Student: The only tyrosine in the target, ribosome-binding factor A from Gammaproteobacteria, sits on a strand within the site facing a 94-residue helical minibinder.

The target is: MAREFKRTDRVAAQIQRELAELVRVTLDSRKTGMITIQAVDVVRDFSHAKVYFTFLGGELDQHGVTRALKQAAPGLRHELGQRIRMRTVPELHFVHDESIERGSRLSALIEQAVKSDHPDRDEHND

The starting binder is: EMVNITREIIGTFKRLIRYVRRVKDRPSRKKISIKILELALIQIQDLWDLSTYNIDNATEQEAEDKKAYKRDKKELKKLRKQAKKLLKEVKAVQ

Predicted starting complex, target first:
């Protein structure tokens, strides 16, 4: 079990890197905009993967971009299998999600607030 | 990976609440504390919605992840209440 989790994490990271490039060259960015692969989760038997993405700037709305990715998924899966050399290439399920980007902005804001907050300075202002 | 990312974001919510509680009575920190809490409330809702989606669409092989998302939703509910209460307190500071 622990080894299976470690292997799925490594495979998920590799899938994320390869999909970022494959999506860029496969989909029409005028329609979909710039697609960013935010995270990948691969199930333990490698039968499928959830691919979390954001997009920016294209003609299509969220539903249209998700549909375009779903239609491209068999081709993307095929190209992925050629690049990674897996015994079982997972079926790709695309999920639109902004939570990772927003979490990163919130963490950065907290770090800025903490760095600028000097307790001695505020106490001297009393 | 998403389960771990979700847990890290929940950890960030706990850190922000701790920070705001430490500085809540300082007028110099009122503006940034409100901004932090308002963004956190939006993000808490986002994670609630994502966790709900992942629970509703979990496969049999995702049973352990589904359990983690359910636990995360309980924690998000608590954090939302804490953030809302703290936001009211910070807004009242002169």
């Amino acid at each position: 079990m622990a080894r299976e989790f470690k292997r799925t994490d490594r495979v998920a990271a590799q899938i994320q890197r390869e999909l970022a490039e494959l999506v860029r060259v496969t989909l029409d960015s005028r329609k979909t905009g710039m697609i960013t692969i935010q995270a990948v989760d691969v199930v333990r038997d490698f039968s499928h993967a959830k691919v979390y993405f954001t997009f920016l700037g294209g003609e299509l709305d969220q539903h249209g971009v998700t549909r375009a990715l779903k239609q491209a998924a068999p081709g993307l899966r095929h190209e992925l299998g050629q690049r990674i050399r897996m015994r079982t290439v997972p079926e790709l399920h695309f999920v639109h999600d902004e939570s990772i980007e927003r979490g990163s902005r919130l963490s950065a804001l907290i770090e800025q607030a903490v760095k600028s907050d000097h307790p001695d300075r505020d106490e001297h202002n009393d | 990976e998403m389960v771990n990312i979700t847990r890290e974001i929940i950890g960030t919510f706990k850190r922000l609440i701790r920070y705001v509680r430490r500085v809540k009575d300082r007028p110099s920190r009122k503006k940034i504390s409100i901004k932090i809490l308002e963004l956190a409330l939006i993000q808490i809702q986002d994670l609630w919605d994502l966790s709900t989606y992942n629970i509703d669409n979990a496969t049999e092989q995702e049973a352990e992840d589904k359990k983690a998302y359910k636990r995360d939703k309980k924690e998000l509910k608590k954090l939302r209440k804490q953030a809302k209460k703290l936001l009211k307190e910070v807004k009242a500071v002169q």

Tutor: That tyrosine is Y52, and the site continues along a helical stretch past L106 and I110. Every structure and binding effect here is computed, not measured. Mutations go into the working design, the best binder so far.

Student: Does E to H at position 1, with V to L at position 23, improve affinity?

Tutor: No, predicted affinity drops. Binder E1 makes a backbone hydrogen bond to target D41, while V23 in helix 1 grazes target D117. The variant has no reliable pose, so the cause is unclear.

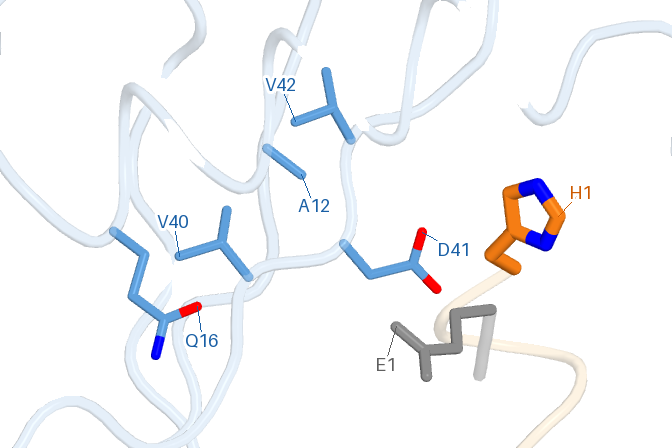
E to H at position 1 near target D41, with the old side chain gray, the new orange and target residues blue. Dashes in these pictures mark polar contacts in a single prediction; the text counts only contacts that most of the models share.

Student: What is the expected effect of M to V at position 2 with N to W at position 54?

Tutor: Binding is expected to diminish. Binder M2 lies against target Y52 and I100, and N54 in helix 2 hydrogen-bonds to Y52. The new contacts are uncertain, but valine may lack reach, or tryptophan may crowd the tyrosine.

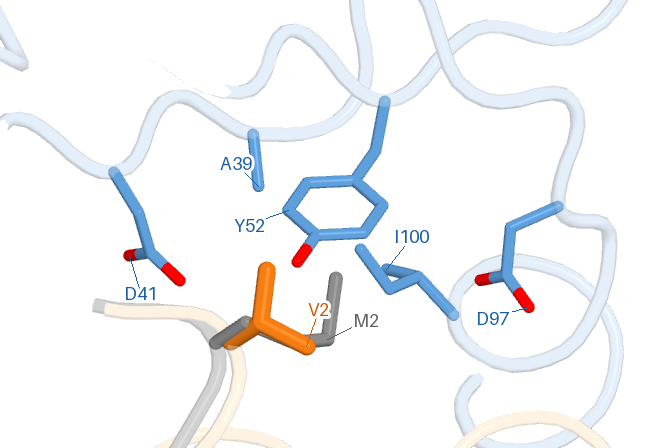
M to V at position 2, overlaid on the earlier pose, near target Y52 and I100.

Student: Does I to M at position 36, with L to P at position 47, undermine the working design?

Tutor: Yes, it is predicted to. Binder I36 rests on target L109, while L47 only brushes target S99. Proline could disrupt helix 2, which carries both, though its effect isn't isolated.

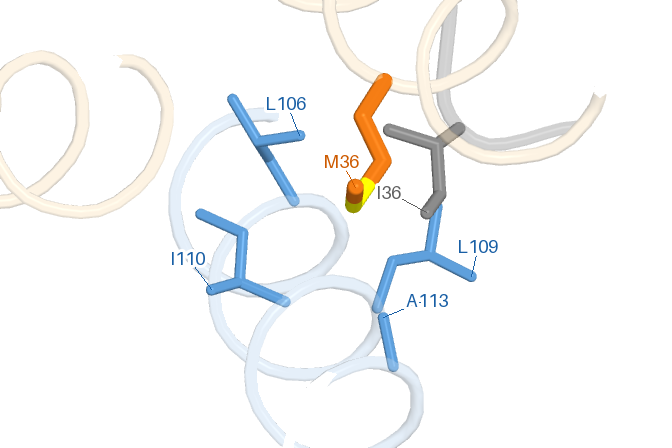
I to M at position 36, near target L109 and I110.

Student: Evaluate R to P at position 29 with I to A at position 36: better, worse or equivalent?

Tutor: A worse predicted binder. Binder R29 hydrogen-bonds to target S116 and forms a salt bridge with D117. Proline can do neither, and alanine offers target L109 less surface, so either might contribute.

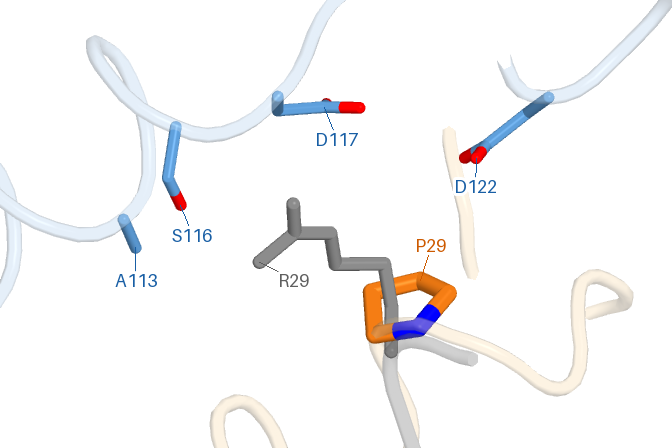
R to P at position 29, overlaid on the earlier pose, near target S116 and D117.

Student: Does T to S at position 12 improve affinity?

Tutor: No, computed affinity falls. Binder T12 in helix 1 touches target S107 and hydrogen-bonds to it. Serine keeps the hydroxyl, so the missing methyl may matter, though no dependable pose confirms this.

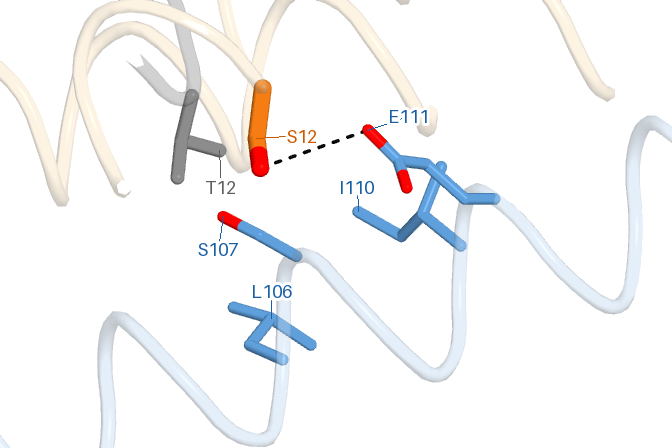
T to S at position 12, near target L106 and S107.

Student: What should R to N at position 29 with N to I at position 54 do?

Tutor: They are expected to weaken binding. Asparagine lacks the charge to pair with target D117, and isoleucine's side chain cannot hydrogen-bond to target Y52. Either loss could explain it.

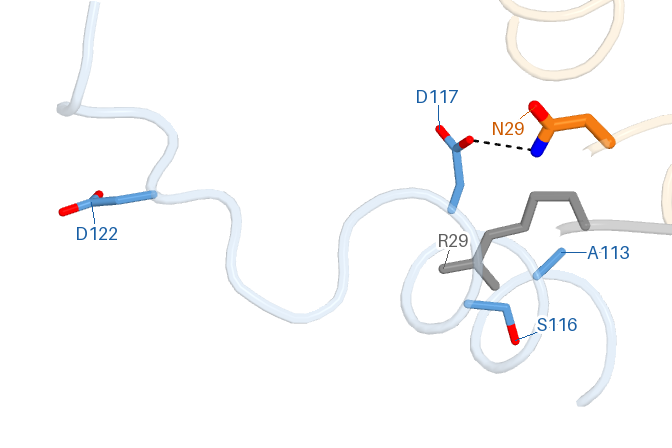
R to N at position 29, near target S116 and D117.

Student: Does M to K at position 2 undermine binding?

Tutor: Yes, in the prediction. Lysine's placement is unresolved, but its charge probably suits the nonpolar surface of target Y52 and I100 less than methionine does.

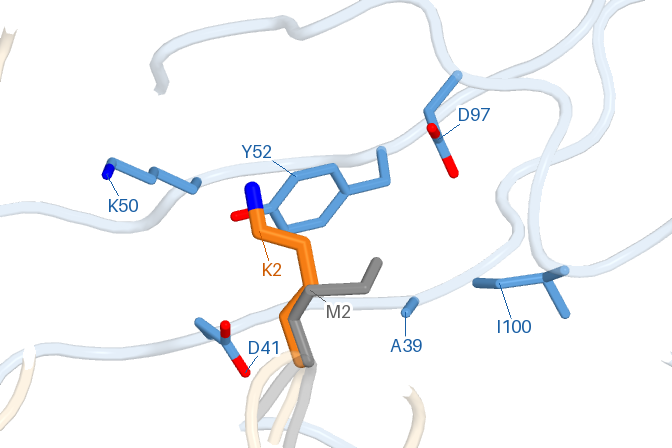
M to K at position 2, overlaid on the earlier pose, near target Y52 and I100.

Student: Is R to K at position 26 with S to K at position 28 better, worse or equivalent?

Tutor: Worse, as modelled. Binder loop residue R26 pairs with target D117 and touches D122, which binder S28 scarcely reaches. Both lysines are positive, so charge alone seems insufficient for this acidic patch.

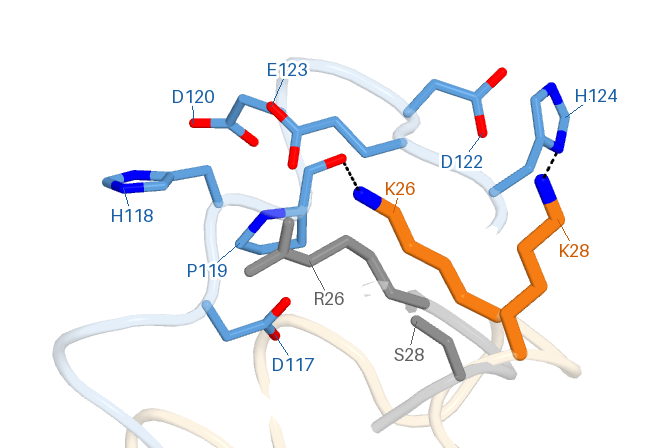
R to K at position 26 and S to K at position 28, near target D117 and D122.

Student: Does Y to H at position 19, with N to K at position 54, raise affinity?

Tutor: No, predicted affinity drops. Binder Y19 in helix 1 covers target A113, V114 and D117. A smaller ring may cover less, and lysine may lose the hydrogen bond to target Y52.

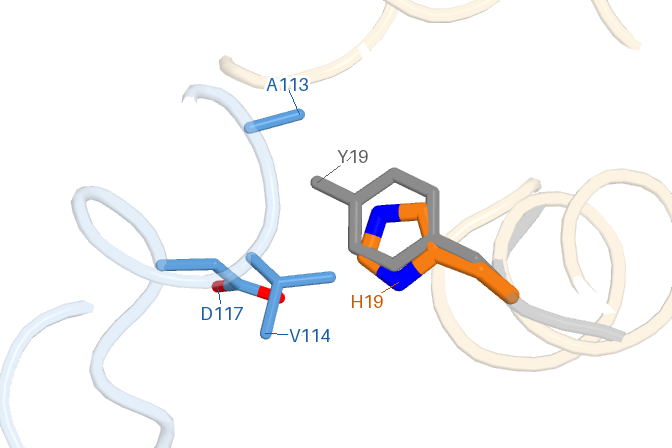
Y to H at position 19, overlaid on the earlier pose, near target A113, V114 and D117.

Student: What is expected from T to I at position 12 with F to V at position 13?

Tutor: Weaker predicted binding. Binder T12 meets target S107, and F13 leans on target L106. The mutations remove a hydroxyl and an aromatic ring, but without a trustworthy pose the explanation stays open.

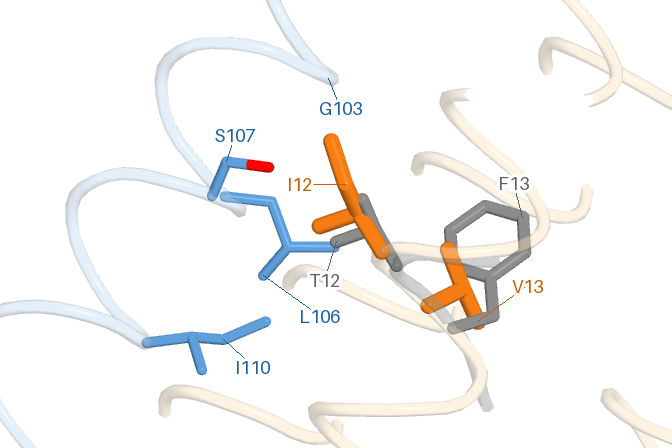
T to I at position 12 and F to V at position 13, overlaid on the earlier pose, near target L106 and S107.

Student: Does L to R at position 47, with Y to R at position 69, undermine the working design?

Tutor: Yes, by the prediction. Binder L47 skims target S99, and Y69 in helix 3 skims target D41 and Y52. Such marginal contacts don't explain the decline.

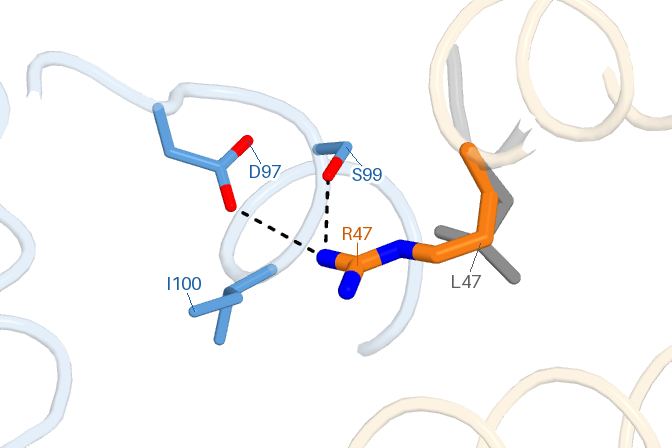
L to R at position 47, near target D97 and S99.

Student: How does E to R at position 64 rate?

Tutor: As a worse predicted binder, so the starting sequence remains the working design. Binder E64 in helix 3 forms a salt bridge with target R44, and reversing its charge plausibly turns attraction into repulsion.

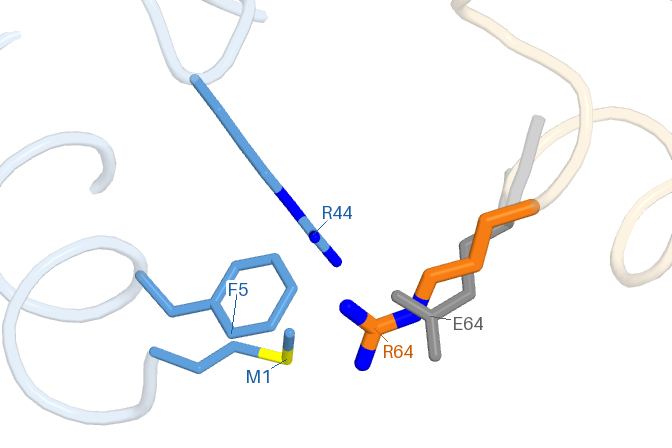
E to R at position 64, overlaid on the earlier pose, near target R44.

Student: Does E to S at position 1, with F to V at position 13, improve affinity?

Tutor: Yes, predicted affinity improves greatly, and this becomes the working design. Binder S1 loses the backbone hydrogen bond to target D41, and V13 hardly reaches target L106. However, binder I9, T12 and I42 gain packing against target G103, L106 and R102, respectively. Removing the ring may let the helices settle closer, but neither mutation appears alone, and V13 also occurs in a losing pair.

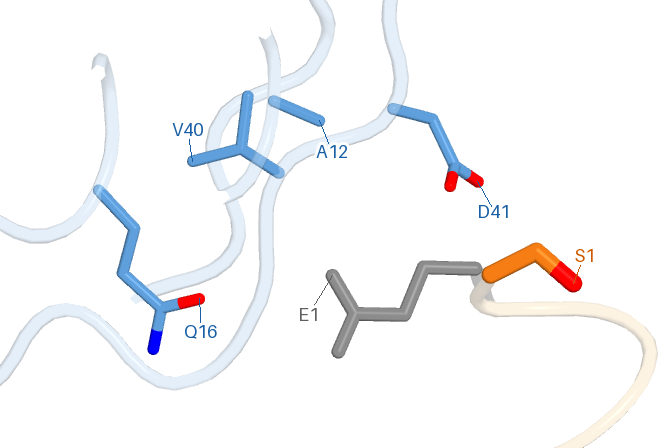
E to S at position 1, near target V40 and D41.

Student: What is the expected effect of T to I at position 12 with I to V at position 42?

Tutor: Essentially none is expected, so neither is kept. Binder I12 touches target L106 and S107 as threonine does, V42 retains target R102, and binder L39 gains contact with L106. These branched side chains seem to fill similar roles here.

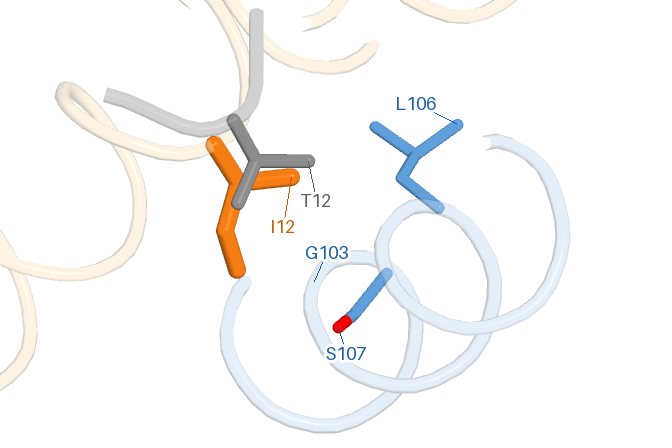
T to I at position 12, near target L106 and S107.

Student: Does L to K at position 16, with Q to R at position 43, undermine the working design?

Tutor: Yes, predicted binding is far worse. Binder L16 sits against target L106 and I110, while Q43 in helix 2 hydrogen-bonds to the target backbone at S99 and G103. No convincing pose emerges. Lysine may bury a charge, or arginine may fit poorly beside the positive target R102.

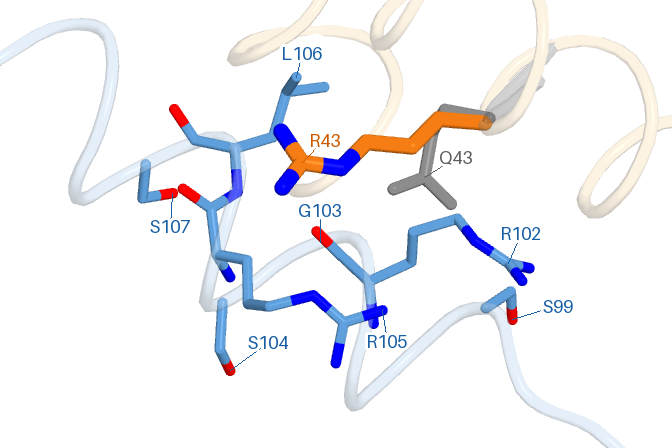
Q to R at position 43, overlaid on the earlier pose, near target S99, R102 and G103.

Student: Evaluate L to A at position 16.

Tutor: A better predicted binder, and the new working design. Alanine keeps target I110 but releases L106. Binder I9 shifts from target G103 to S99 and I100, and binder I32 gains target L109, although Y19 loses a hydrogen bond to target D117. A small, helix-friendly side chain may let helix 1 seat better.

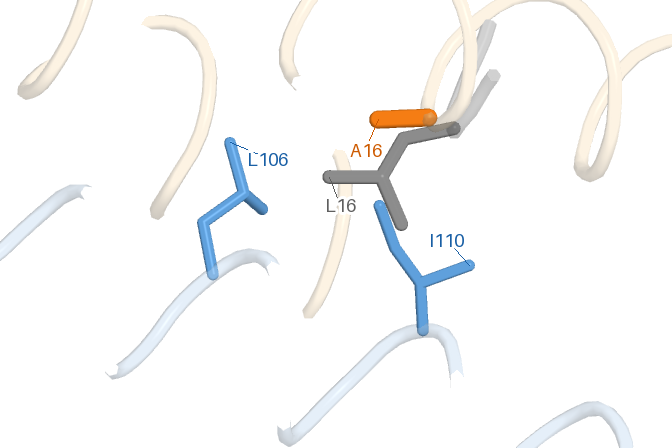
L to A at position 16, near target L106 and I110.

Student: Does M to L at position 2 improve affinity?

Tutor: No, predicted affinity drops sharply. Leucine keeps target Y52 but loses I100 and the backbone hydrogen bond to D41, while binder I9 loses target S99. Methionine's flexible, unbranched chain apparently fits in a way that hydrophobicity alone cannot reproduce.

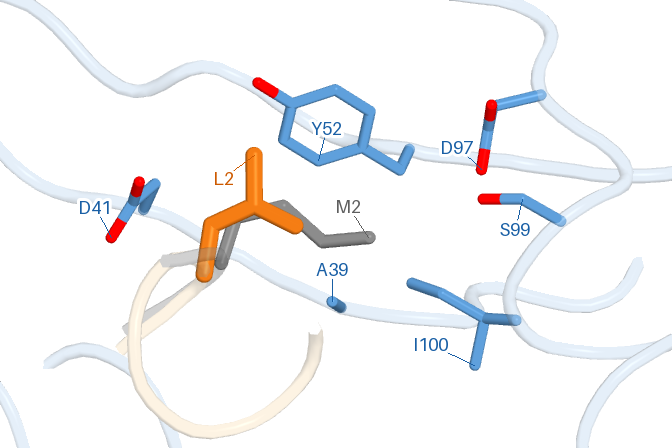
M to L at position 2, near target D41, Y52 and I100.

Student: What should L to R at position 50 do?

Tutor: It is expected to diminish binding. Leucine, in helix 2, touches target Y52 and D97. Arginine keeps Y52, forms a salt bridge with D97 and hydrogen-bonds to S99. Yet binder M2 loses target I100, Q43 loses target L106, and binder D65 approaches the like-charged target D41. Those costs seem to outweigh the new bonds.

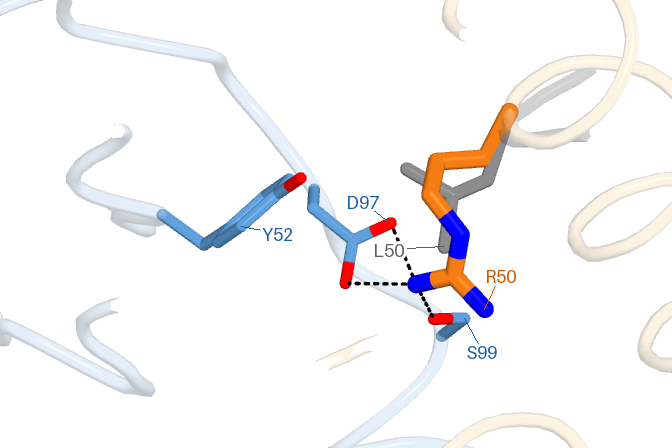
L to R at position 50, near target Y52, D97 and S99.

Student: Which design is best overall?

Tutor: The one with E to S at position 1, F to V at position 13 and L to A at position 16, predicted to bind far better than the start.

Its sequence is: SMVNITREIIGTVKRAIRYVRRVKDRPSRKKISIKILELALIQIQDLWDLSTYNIDNATEQEAEDKKAYKRDKKELKKLRKQAKKLLKEVKAVQ

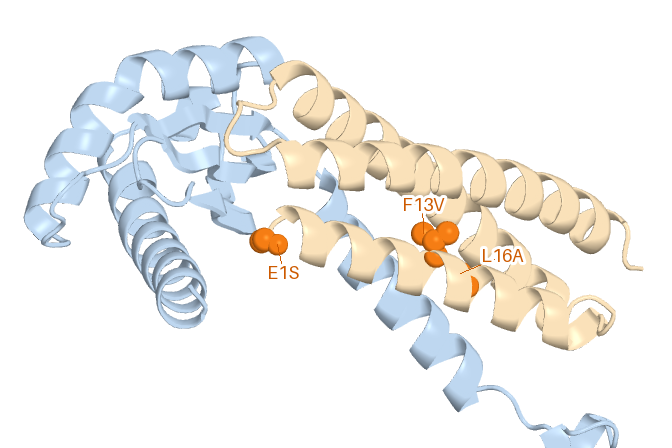
The final complex, with the target pale blue, the binder pale orange and side chains differing from the start as orange spheres.

Student: What does this target want from a binder?

Tutor: The predictions favor methionine at binder position 2 against target Y52 and I100, with leucine nearby at 50. Facing target L106 and I110, they favor compact side chains: a branched one at 12, alanine at 16 and, less certainly, valine at 13.

Contacts and paired mutations also suggest keeping binder Q43 for the target backbone, N54 for Y52, Y19 and I36 for the nonpolar helix face, and R26 and R29 for the acidic patch around D117. The predictions argue against branching or charge at position 2, charge reversal at 64, probably proline in helix 2, and salt bridges gained at the expense of packing.